The YchJ-like middle NTF2-like domain-containing protein from bacteria poses a mixed chemical problem. Its binding site spans strands, helices and loops, where charged side chains lie beside exposed backbone and nonpolar patches. An antibody must cover this surface while replacing the hydrogen bonds that buried polar groups would otherwise make with water.

Target sequence: MPTETNGLCPCGSQKEYRDCCGRFLEKKALPPTAEALMRSRYTAYVKGDLDYLVETDFHEVDREATKAWMQSATFYRLEILKVYRGKALDKKGRIEFKAWYRDEEGEERIHHELSDFEKYKGRWYYSGGLAAT

Starting antibody Fv: VH: EVQLVQSGAEVKKPGESLKISCKGSGYTFTRHYLGWVRQMPGKGLEWMGLINPSTGNPEYSPSFQGQVTISADKSITTAYLQWSSLKASDTAMYYCARIVTFPTIFVDSWGQGTLVTVSS VL: DIVMTQTPLSSPVTLGQPASISCRSSQSLLAENGNTYLSWLQQRPGQPPRLLIYEVSKRFSGVPDRFSGSGAGTDFTLKISRVEAEDVGVYYCMQTLFVIFTFGGGTKVEIK

The predicted pose of the binder on its target:
């Protein structure tokens, strides 16, 4: 499985991958904020890291459905629209974002979600989302 | 089997407080957002807001922001709708509703309703 | 907010005949992911609403095939191919595109 570990992080932070989401996907650190977790989960979708998505979901994950979604979409851009709480000392956070992808037919689509996050025993988790627009 | 069982009818006076409940069963309570809907006598349906029962984070329609409190106690799989000071205009039927968010968004289950009557 | 407008307000129908209900949204319900966030609900007299159709045309589990939905963008239709006595009630369209969900004003179906 090819992985591009050089260059900028897929999450759009303008940082190098290994100094950004790579720290979290490679388990060298825990995401300190809901936004850091959200960016790392996006990067996990880009890199096909199903285990990371399972580990960072607060609830039990349907692995086959998640894998199918991950394989059906080629993500290429992330935009954070608004962040509601989710800072290092918070216990809850909510993030509105857009993620651009190409579907299986090659059509460009946008995944627009208002996502909830919660901190449990010092770790941030994804805890659900509503599709916005 | 998914069930949403609401607390019983209430008769109240203006200025009184009230907390009505919606107990979910037959599914993992914290995996689904839960919404509240008002139906005034002889009128249509109005979306009041929703809650993520896992985080306890609510989202309110603008006309209900500050008018009610939506909360949940996930340990007993129950959501609540609460007024600190009822008005006669709060007389209505109130429904809770379960929201499915994948693969698309829709409301798939409804509680039986709680009739709230507020009169002097 | 997205305004949902239903017509007609009342639809008296002869038993066994078709009924057609229109819903128009103030803006497109087609999202940038290709989904269209339109549902149809039924509320029988004295009962809570129940889901009939989601995603414009997908029948919910247990809904008879005489109910069908169609439409795109801002214009949607619910059809009942042959109205039965149990179909009396009020029908609502509902959008779930924006977090603040909204309903149409309702269409009363009654037997004449």
């Amino acid at each position: 499985m090819p992985t591009e570990t050089n260059g900028l992080c897929p999450c759009g932070s303008q940082k190098e991958y290994r100094d950004c989401c790579g720290r979290f996907l490679e388990k060298k650190a825990l995401p300190p904020t809901a936004e850091a977790l959200m960016r790392s989960r996006y990067t996990a979708y880009v890199k096909g890291d199903l285990d990371y998505l399972v580990e960072t979901d607060f609830h039990e994950v349907d692995r086959e459905a998640t894998k199918a979604w991950m394989q059906s979409a080629t993500f290429y851009r992330l935009e954070i629209l608004k962040v509601y709480r989710g800072k290092a000392l918070d216990k809850k956070g909510r993030i509105e974002f857009k993620a651009w992808y190409r579907d299986e037919e090659g059509e460009e689509r946008i995944h627009h979600e208002l996502s909830d996050f919660e901190k449990y025993k010092g770790r941030w988790y994804y805890s659900g989302g509503l599709a916005a627009t | 089997e998914v069930q949403l069982v609401q607390s019983g009818a209430e008769v109240k006076k203006p200025g009184e407080s009230l907390k009505i409940s919606c107990k979910g069963s037959g599914y993992t309570f914290t995996r689904h957002y839960l919404g509240w809907v008002r139906q005034m006598p002889g009128k249509g349906l109005e979306w009041m807001g929703l809650i993520n029962p896992s985080t306890g984070n609510p989202e309110y329609s603008p006309s209900f922001q500050g008018q009610v409190t939506i909360s949940a106690d996930k340990s007993i799989t129950t959501a609540y709708l609460q007024w600190s000071s009822l008005k006669a205009s709060d007389t209505a039927m109130y429904y809770c509703a379960r929201i499915v968010t994948f693969p698309t968004i829709f409301v798939d289950s409804w509680g039986q309703g709680t009739l709230v009557t507020v009169s002097s | 907010d997205i305004v949902m407008t239903q017509t007609p307000l009342s639809s008296p129908v002869t038993l066994g005949q078709p009924a057609s209900i229109s819903c128009r949204s103030s803006q497109s319900l087609l999202a940038e992911n290709g989904n269209t966030y339109l549902s149809w609900l039924q509320q029988r007299p004295g009962q809570p609403p129940r889901l009939l159709i989601y995603e414009v045309s997908k029948r919910f589990s247990g809904v008879p095939d005489r109910f069908s939905g169609s439409g795109a963008g801002t214009d949607f239709t619910l059809k009942i191919s042959r109205v039965e006595a149990e179909d009396v009630g009020v029908y609502y369209c509902m959008q779930t595109l924006f977090v603040i969900f909204t309903f149409g004003g309702g269409t009363k179906v009654e037997i004449k």

All structures and changes in binding described here are computed, not measured. Antibody residues are labelled heavy or light, and all others belong to the target. Numbering runs sequentially along each chain.

## Step 1: heavy Y33S + S54Y

Heavy Tyr33 in CDR-H1 hydrogen-bonds to Asp116 and the Gly129 backbone and lies against Gly128, Gly129 and Leu130. Heavy Ser54 in CDR-H2 hydrogen-bonds to His59, Glu118 and Ser127. Replacing both lowers predicted affinity relative to the start. No reliable pose emerges, and the effects of removing one ring and adding another cannot be separated.

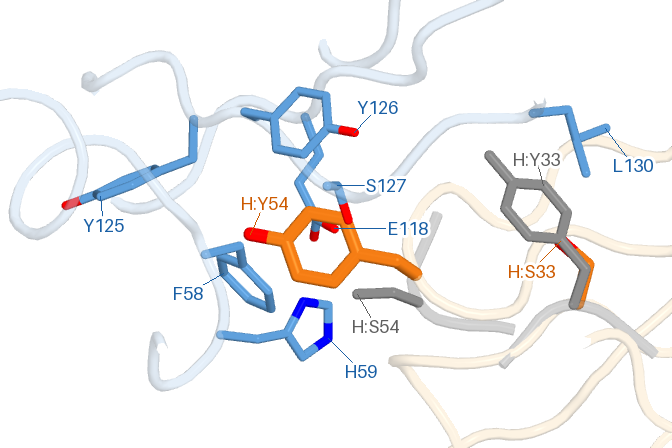
Heavy Y33S + S54Y overlaid on the earlier pose near His59, Glu118 and Leu130, with old side chains gray, new ones orange and target residues blue. Each close-up shows one of several predicted models, with close polar atoms joined by dashes; the discussion ignores those that don't recur across predictions.

## Step 2: heavy S54H

Histidine replaces heavy Ser54 alone, amid His59, Glu118 and Ser127. Predicted affinity falls sharply. The binding geometry is uncertain, but an imidazole is probably too bulky for a niche that fits a hydroxyl.

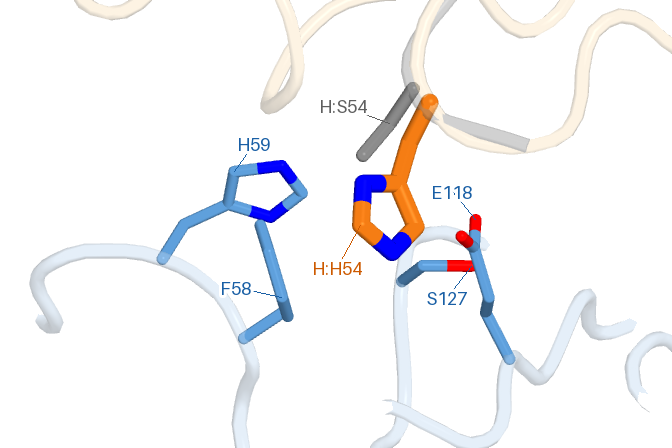
Heavy S54H beside His59, Glu118 and Ser127.

## Step 3: heavy T30K

Heavy Thr30 in CDR-H1 rests against His59 and hydrogen-bonds to it through both backbone and side chain. Lysine is strongly disfavored by the calculation. The complex cannot be modelled with confidence; presumably the long, charged chain cannot reproduce threonine's close-range bond.

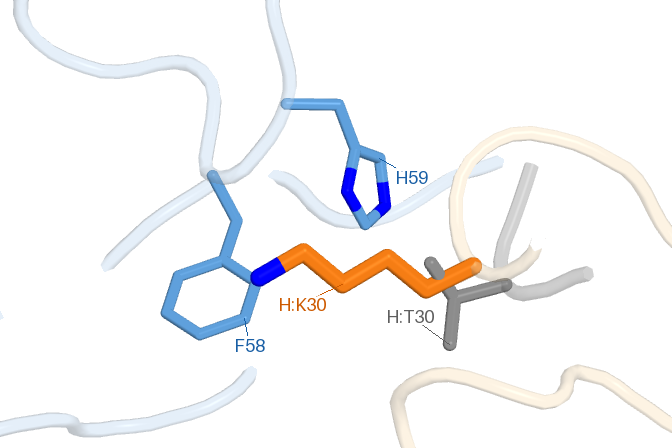
Heavy T30K beside Phe58 and His59.

## Step 4: light L97K

Light Leu97 in CDR-L3 leans on Thr133. With lysine, predicted affinity is essentially unchanged, and leucine is retained. The lysine only grazes Ala131 and Thr133, while light Val99 loses contact with Leu130, suggesting that this packing contributes little.

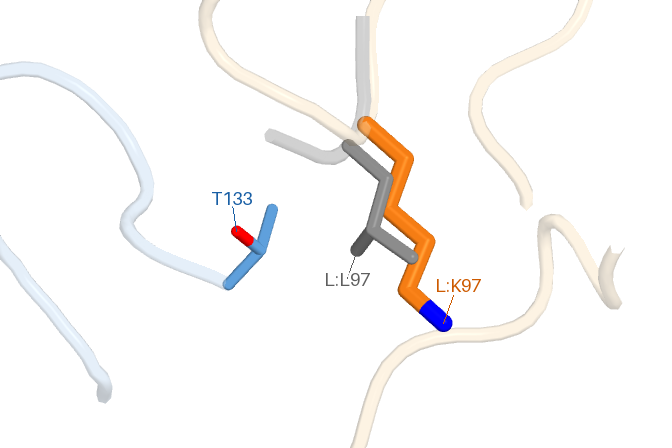
Light L97K next to Thr133.

## Step 5: light E32R

Light Glu32 in CDR-L1 forms a salt bridge with Lys98, and meets Ile110 through packing and a hydrogen bond between backbones. Arginine makes the modelled interaction much weaker. No dependable structure results, though repulsion from Lys98 and added bulk are both plausible causes.

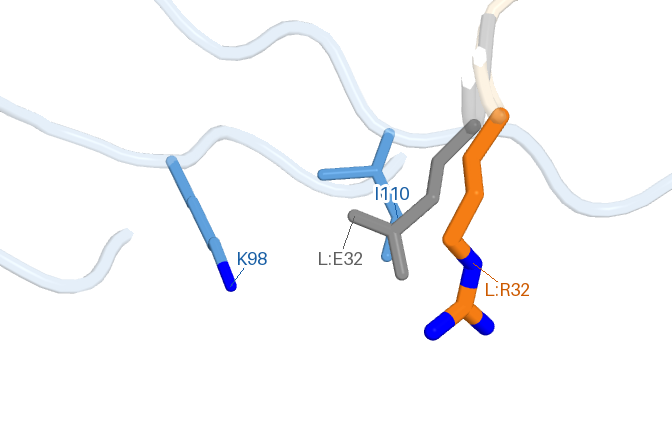
Light E32R near Lys98 and Ile110.

## Step 6: heavy Y33H

Histidine replaces heavy Tyr33, which bonds to Asp116 and Gly129 and covers Gly128 through Leu130. The calculation shows no clear preference, so tyrosine stays. Histidine loses the hydrogen bonds but still covers Gly129 and Leu130. Heavy Thr55 gains contact with Asp116, and heavy Ile105 leaves Leu130. Ring packing may therefore matter more here than the hydroxyl.

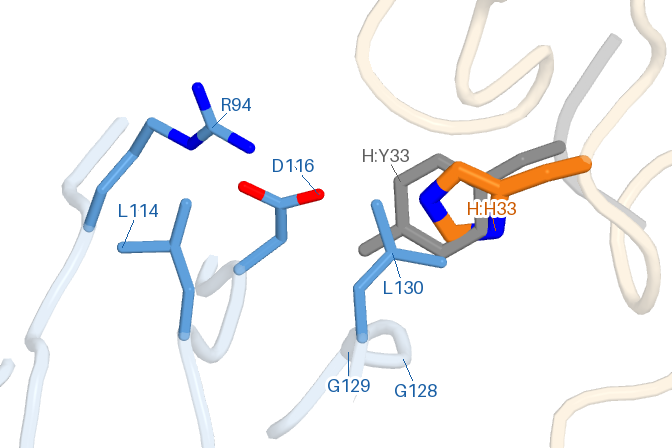
Heavy Y33H with Asp116, Gly129 and Leu130.

## Step 7: heavy T55E + light A31T

Heavy Thr55 in CDR-H2 sits against Glu118, and its backbone hydrogen-bonds to Lys92. Light Ala31 in CDR-L1 just brushes Thr133. Together, the substitutions are expected to hurt considerably. The pose is unresolved; repulsion from Glu118 or crowding in the light chain could be responsible.

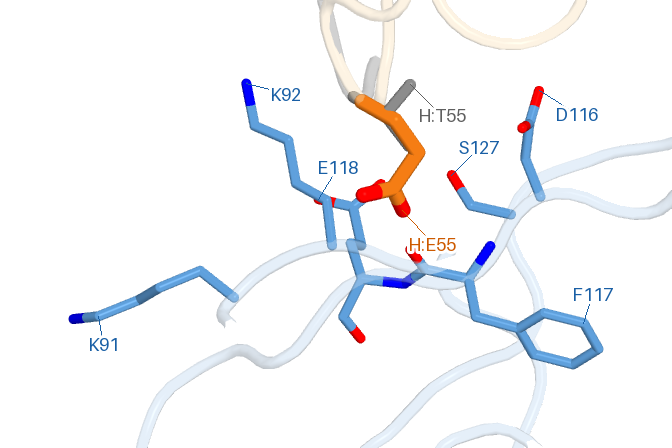
Heavy T55E overlaid on the earlier pose near Lys92, Asp116 and Glu118.

## Step 8: light A31L

Light Ala31, with its glancing contact to Thr133, now becomes leucine. Predicted affinity decreases steeply, and the model gives no trustworthy arrangement. So faint a contact does not explain the loss. Limited room would fit both this result and step 7.

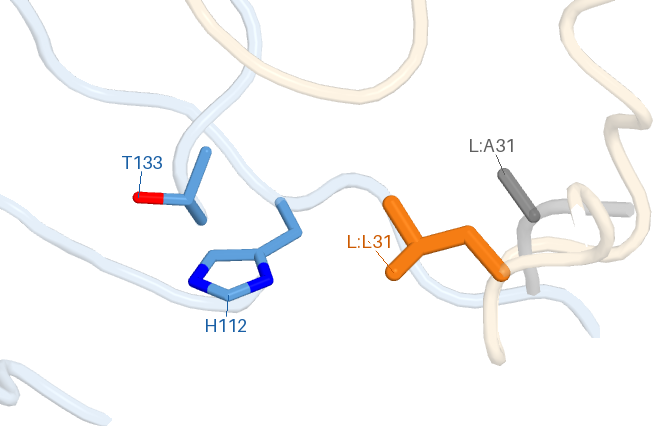
Light A31L near His112 and Thr133.

## Step 9: heavy S54G + light L97W

Glycine removes the heavy Ser54 hydroxyl that bonds to His59, Glu118 and Ser127, while tryptophan replaces light Leu97 against Thr133. The calculation strongly disfavors the pair and cannot place the antibody reliably. Lost serine bonds would be consistent with steps 1 and 2, although the bulky indole may contribute.

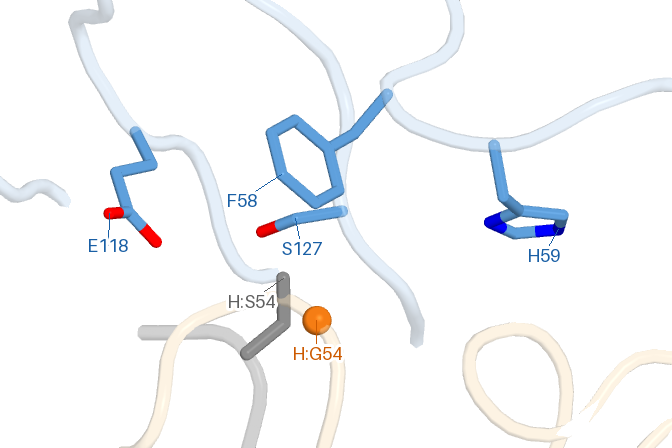
Heavy S54G beside His59, Glu118 and Ser127.

## Step 10: heavy R31Y

Heavy Arg31 in CDR-H1 lies along His59 and Glu60 and hydrogen-bonds to the Glu60 backbone. Tyrosine brings a large fall in predicted affinity. Its contacts cannot be assigned, but a rigid, neutral ring may suit this acidic spot less well than a flexible cation.

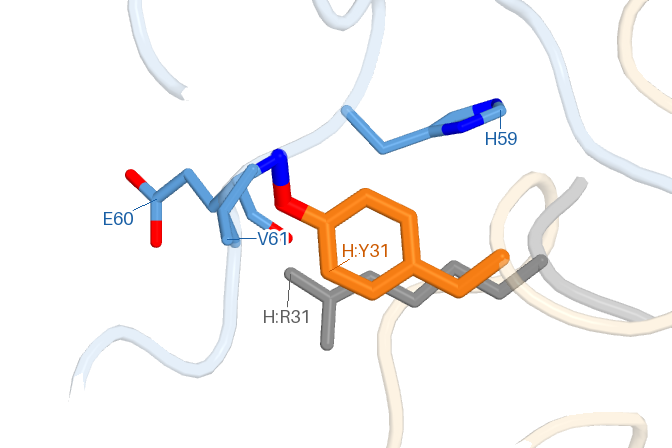
Heavy R31Y with His59, Glu60 and Val61.

## Step 11: heavy P103R

The best design so far is still the starting one, in which heavy Pro103 of CDR-H3 has no persistent target contact. With arginine, predicted affinity rises, and the substitution is carried forward. Heavy Arg103 settles against Trp69, and heavy Phe102 gains contact with Ala65, extending the interface onto a helical surface. A cation–π attraction is a plausible reason, and removing proline may also let the loop adjust.

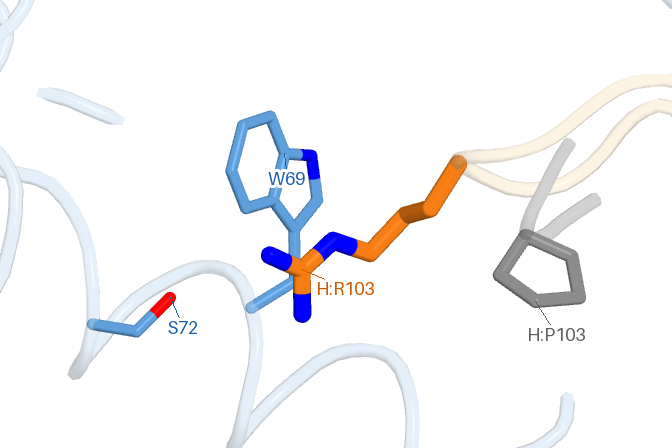
Heavy P103R near Trp69 and Ser72.

## Step 12: heavy N57S + light F98G

In the best design so far, heavy Asn57 in CDR-H2 only skims Lys92, Arg94 and Asp116, and light Phe98 in CDR-L3 has no lasting target contact. When both are shortened, the modelled interaction gets stronger, and both substitutions are kept. Heavy Ser57 lightly touches Lys92, light Gly98 brushes Ala131 and Thr133, and heavy Glu59 now packs against its salt-bridge partner Arg94. Smaller residues may let their neighbors settle, but neither substitution can be credited alone.

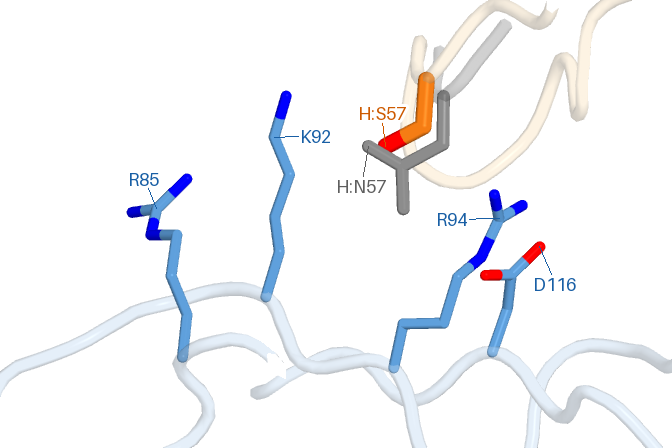
Heavy N57S near Lys92, Arg94 and Asp116.

## Step 13: light E32D

Aspartate shortens light Glu32, the partner of Lys98 and Ile110, while preserving its charge. Predicted affinity holds about level, and glutamate remains. The salt bridge disappears, but the backbone bond and packing with Ile110 persist. The bridge thus seems dispensable, so the penalty in step 5 more likely reflects arginine's charge or size.

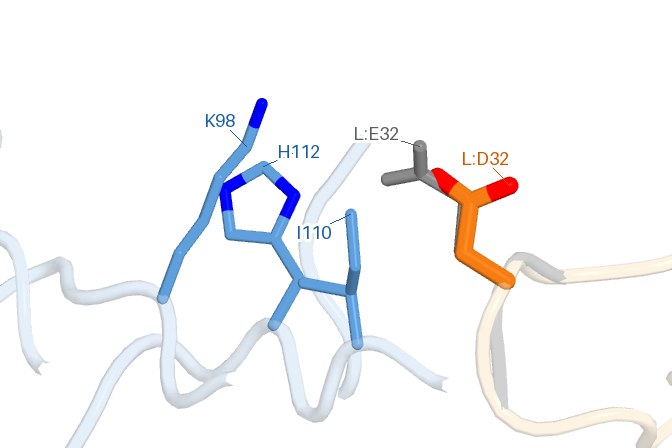
Light E32D with Lys98, Ile110 and His112.

## Step 14: light E32D + V99F

The same shortening beside Lys98 and Ile110 is combined with phenylalanine in place of light Val99, a CDR-L3 residue resting on Leu130. This pair is disfavored by the calculation and set aside. Light Asp32 behaves as before, light Phe99 contacts Leu114 and Ala132 instead of Leu130, and heavy Glu59 loses its packing against Arg94. Because aspartate alone is neutral in effect, the larger ring is the likely cause.

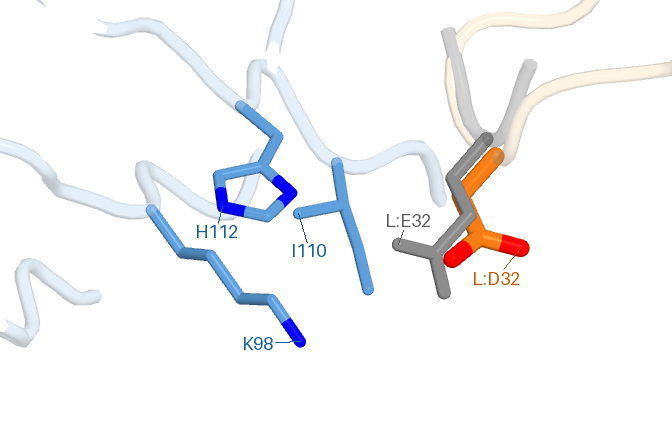
Light E32D, from the paired substitution, near Lys98 and Ile110.

## Step 15: heavy I105Q

Heavy Ile105 in CDR-H3 makes nonpolar contact with Leu130 and Ala131. Glutamine increases predicted affinity and joins the best design so far. It gives up Leu130 but stays against Ala131 and hydrogen-bonds to that residue's backbone. The amide probably helps by satisfying a polar group that isoleucine can only cover.

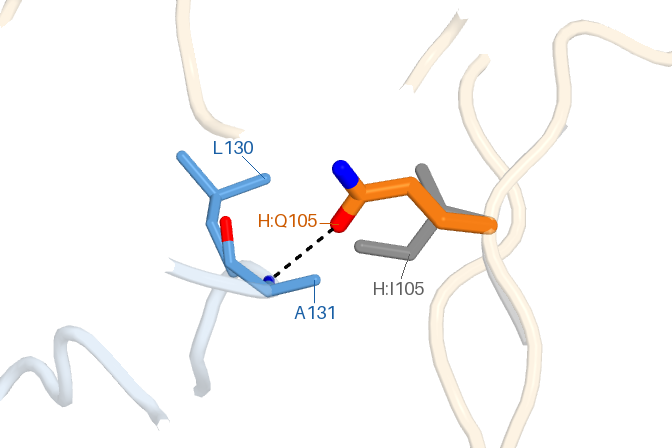
Heavy I105Q beside Leu130 and Ala131.

## Step 16: heavy F102N

Heavy Phe102 in CDR-H3 lies against Ala65 and Trp69. Asparagine leaves the modelled interaction about as strong and is not adopted. It makes no consistent target contact, which suggests that the ring's packing adds little net benefit.

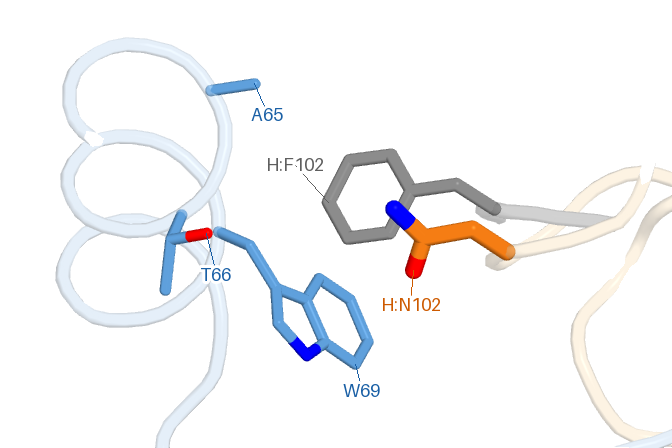
Heavy F102N near Ala65, Thr66 and Trp69.

## What the predictions favor

The best design overall carries heavy N57S + P103R + I105Q and light F98G. Its predicted affinity is far above that of the start, and its interface is modelled with confidence.

Final sequence: VH: EVQLVQSGAEVKKPGESLKISCKGSGYTFTRHYLGWVRQMPGKGLEWMGLINPSTGSPEYSPSFQGQVTISADKSITTAYLQWSSLKASDTAMYYCARIVTFRTQFVDSWGQGTLVTVSS VL: DIVMTQTPLSSPVTLGQPASISCRSSQSLLAENGNTYLSWLQQRPGQPPRLLIYEVSKRFSGVPDRFSGSGAGTDFTLKISRVEAEDVGVYYCMQTLGVIFTFGGGTKVEIK

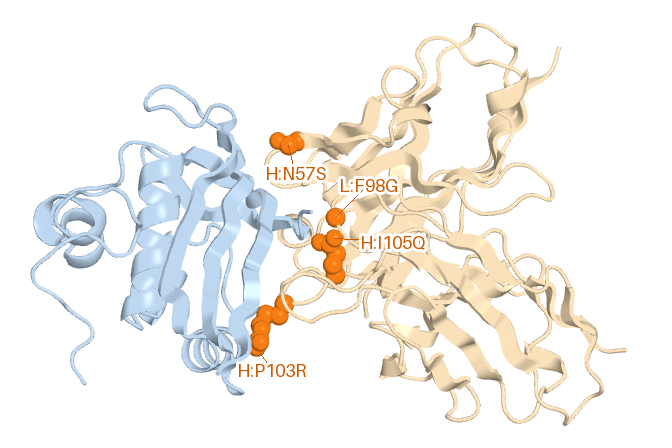
The final complex, with the target pale blue, the antibody pale orange and side chains that differ from the start as orange spheres.

The predictions favor a closely fitted polar core: heavy Thr30 and Arg31 at His59, and the small hydroxyl of heavy Ser54 at Glu118 and Ser127. A ring at heavy 33, either tyrosine or histidine, suits Gly129 and Leu130. Heavy Asn52, Glu59 and Lys74 supply further polar contacts, though their importance is untested.

Around this core, the calculation prefers arginine at heavy 103 against Trp69 and an amide at heavy 105 for the Ala131 backbone. It also favors an acidic residue at light 32 near Lys98, compact side chains at light 31 and 99, and small residues at heavy 57 and light 98 taken together. Light 97 and heavy 102 each tolerate a polar replacement.

The changes to avoid, by these predictions, are added bulk at heavy 54, light 31 or light 99, a positive charge facing Lys98, and lysine at heavy 30 or tyrosine at heavy 31 beside the His59 loop.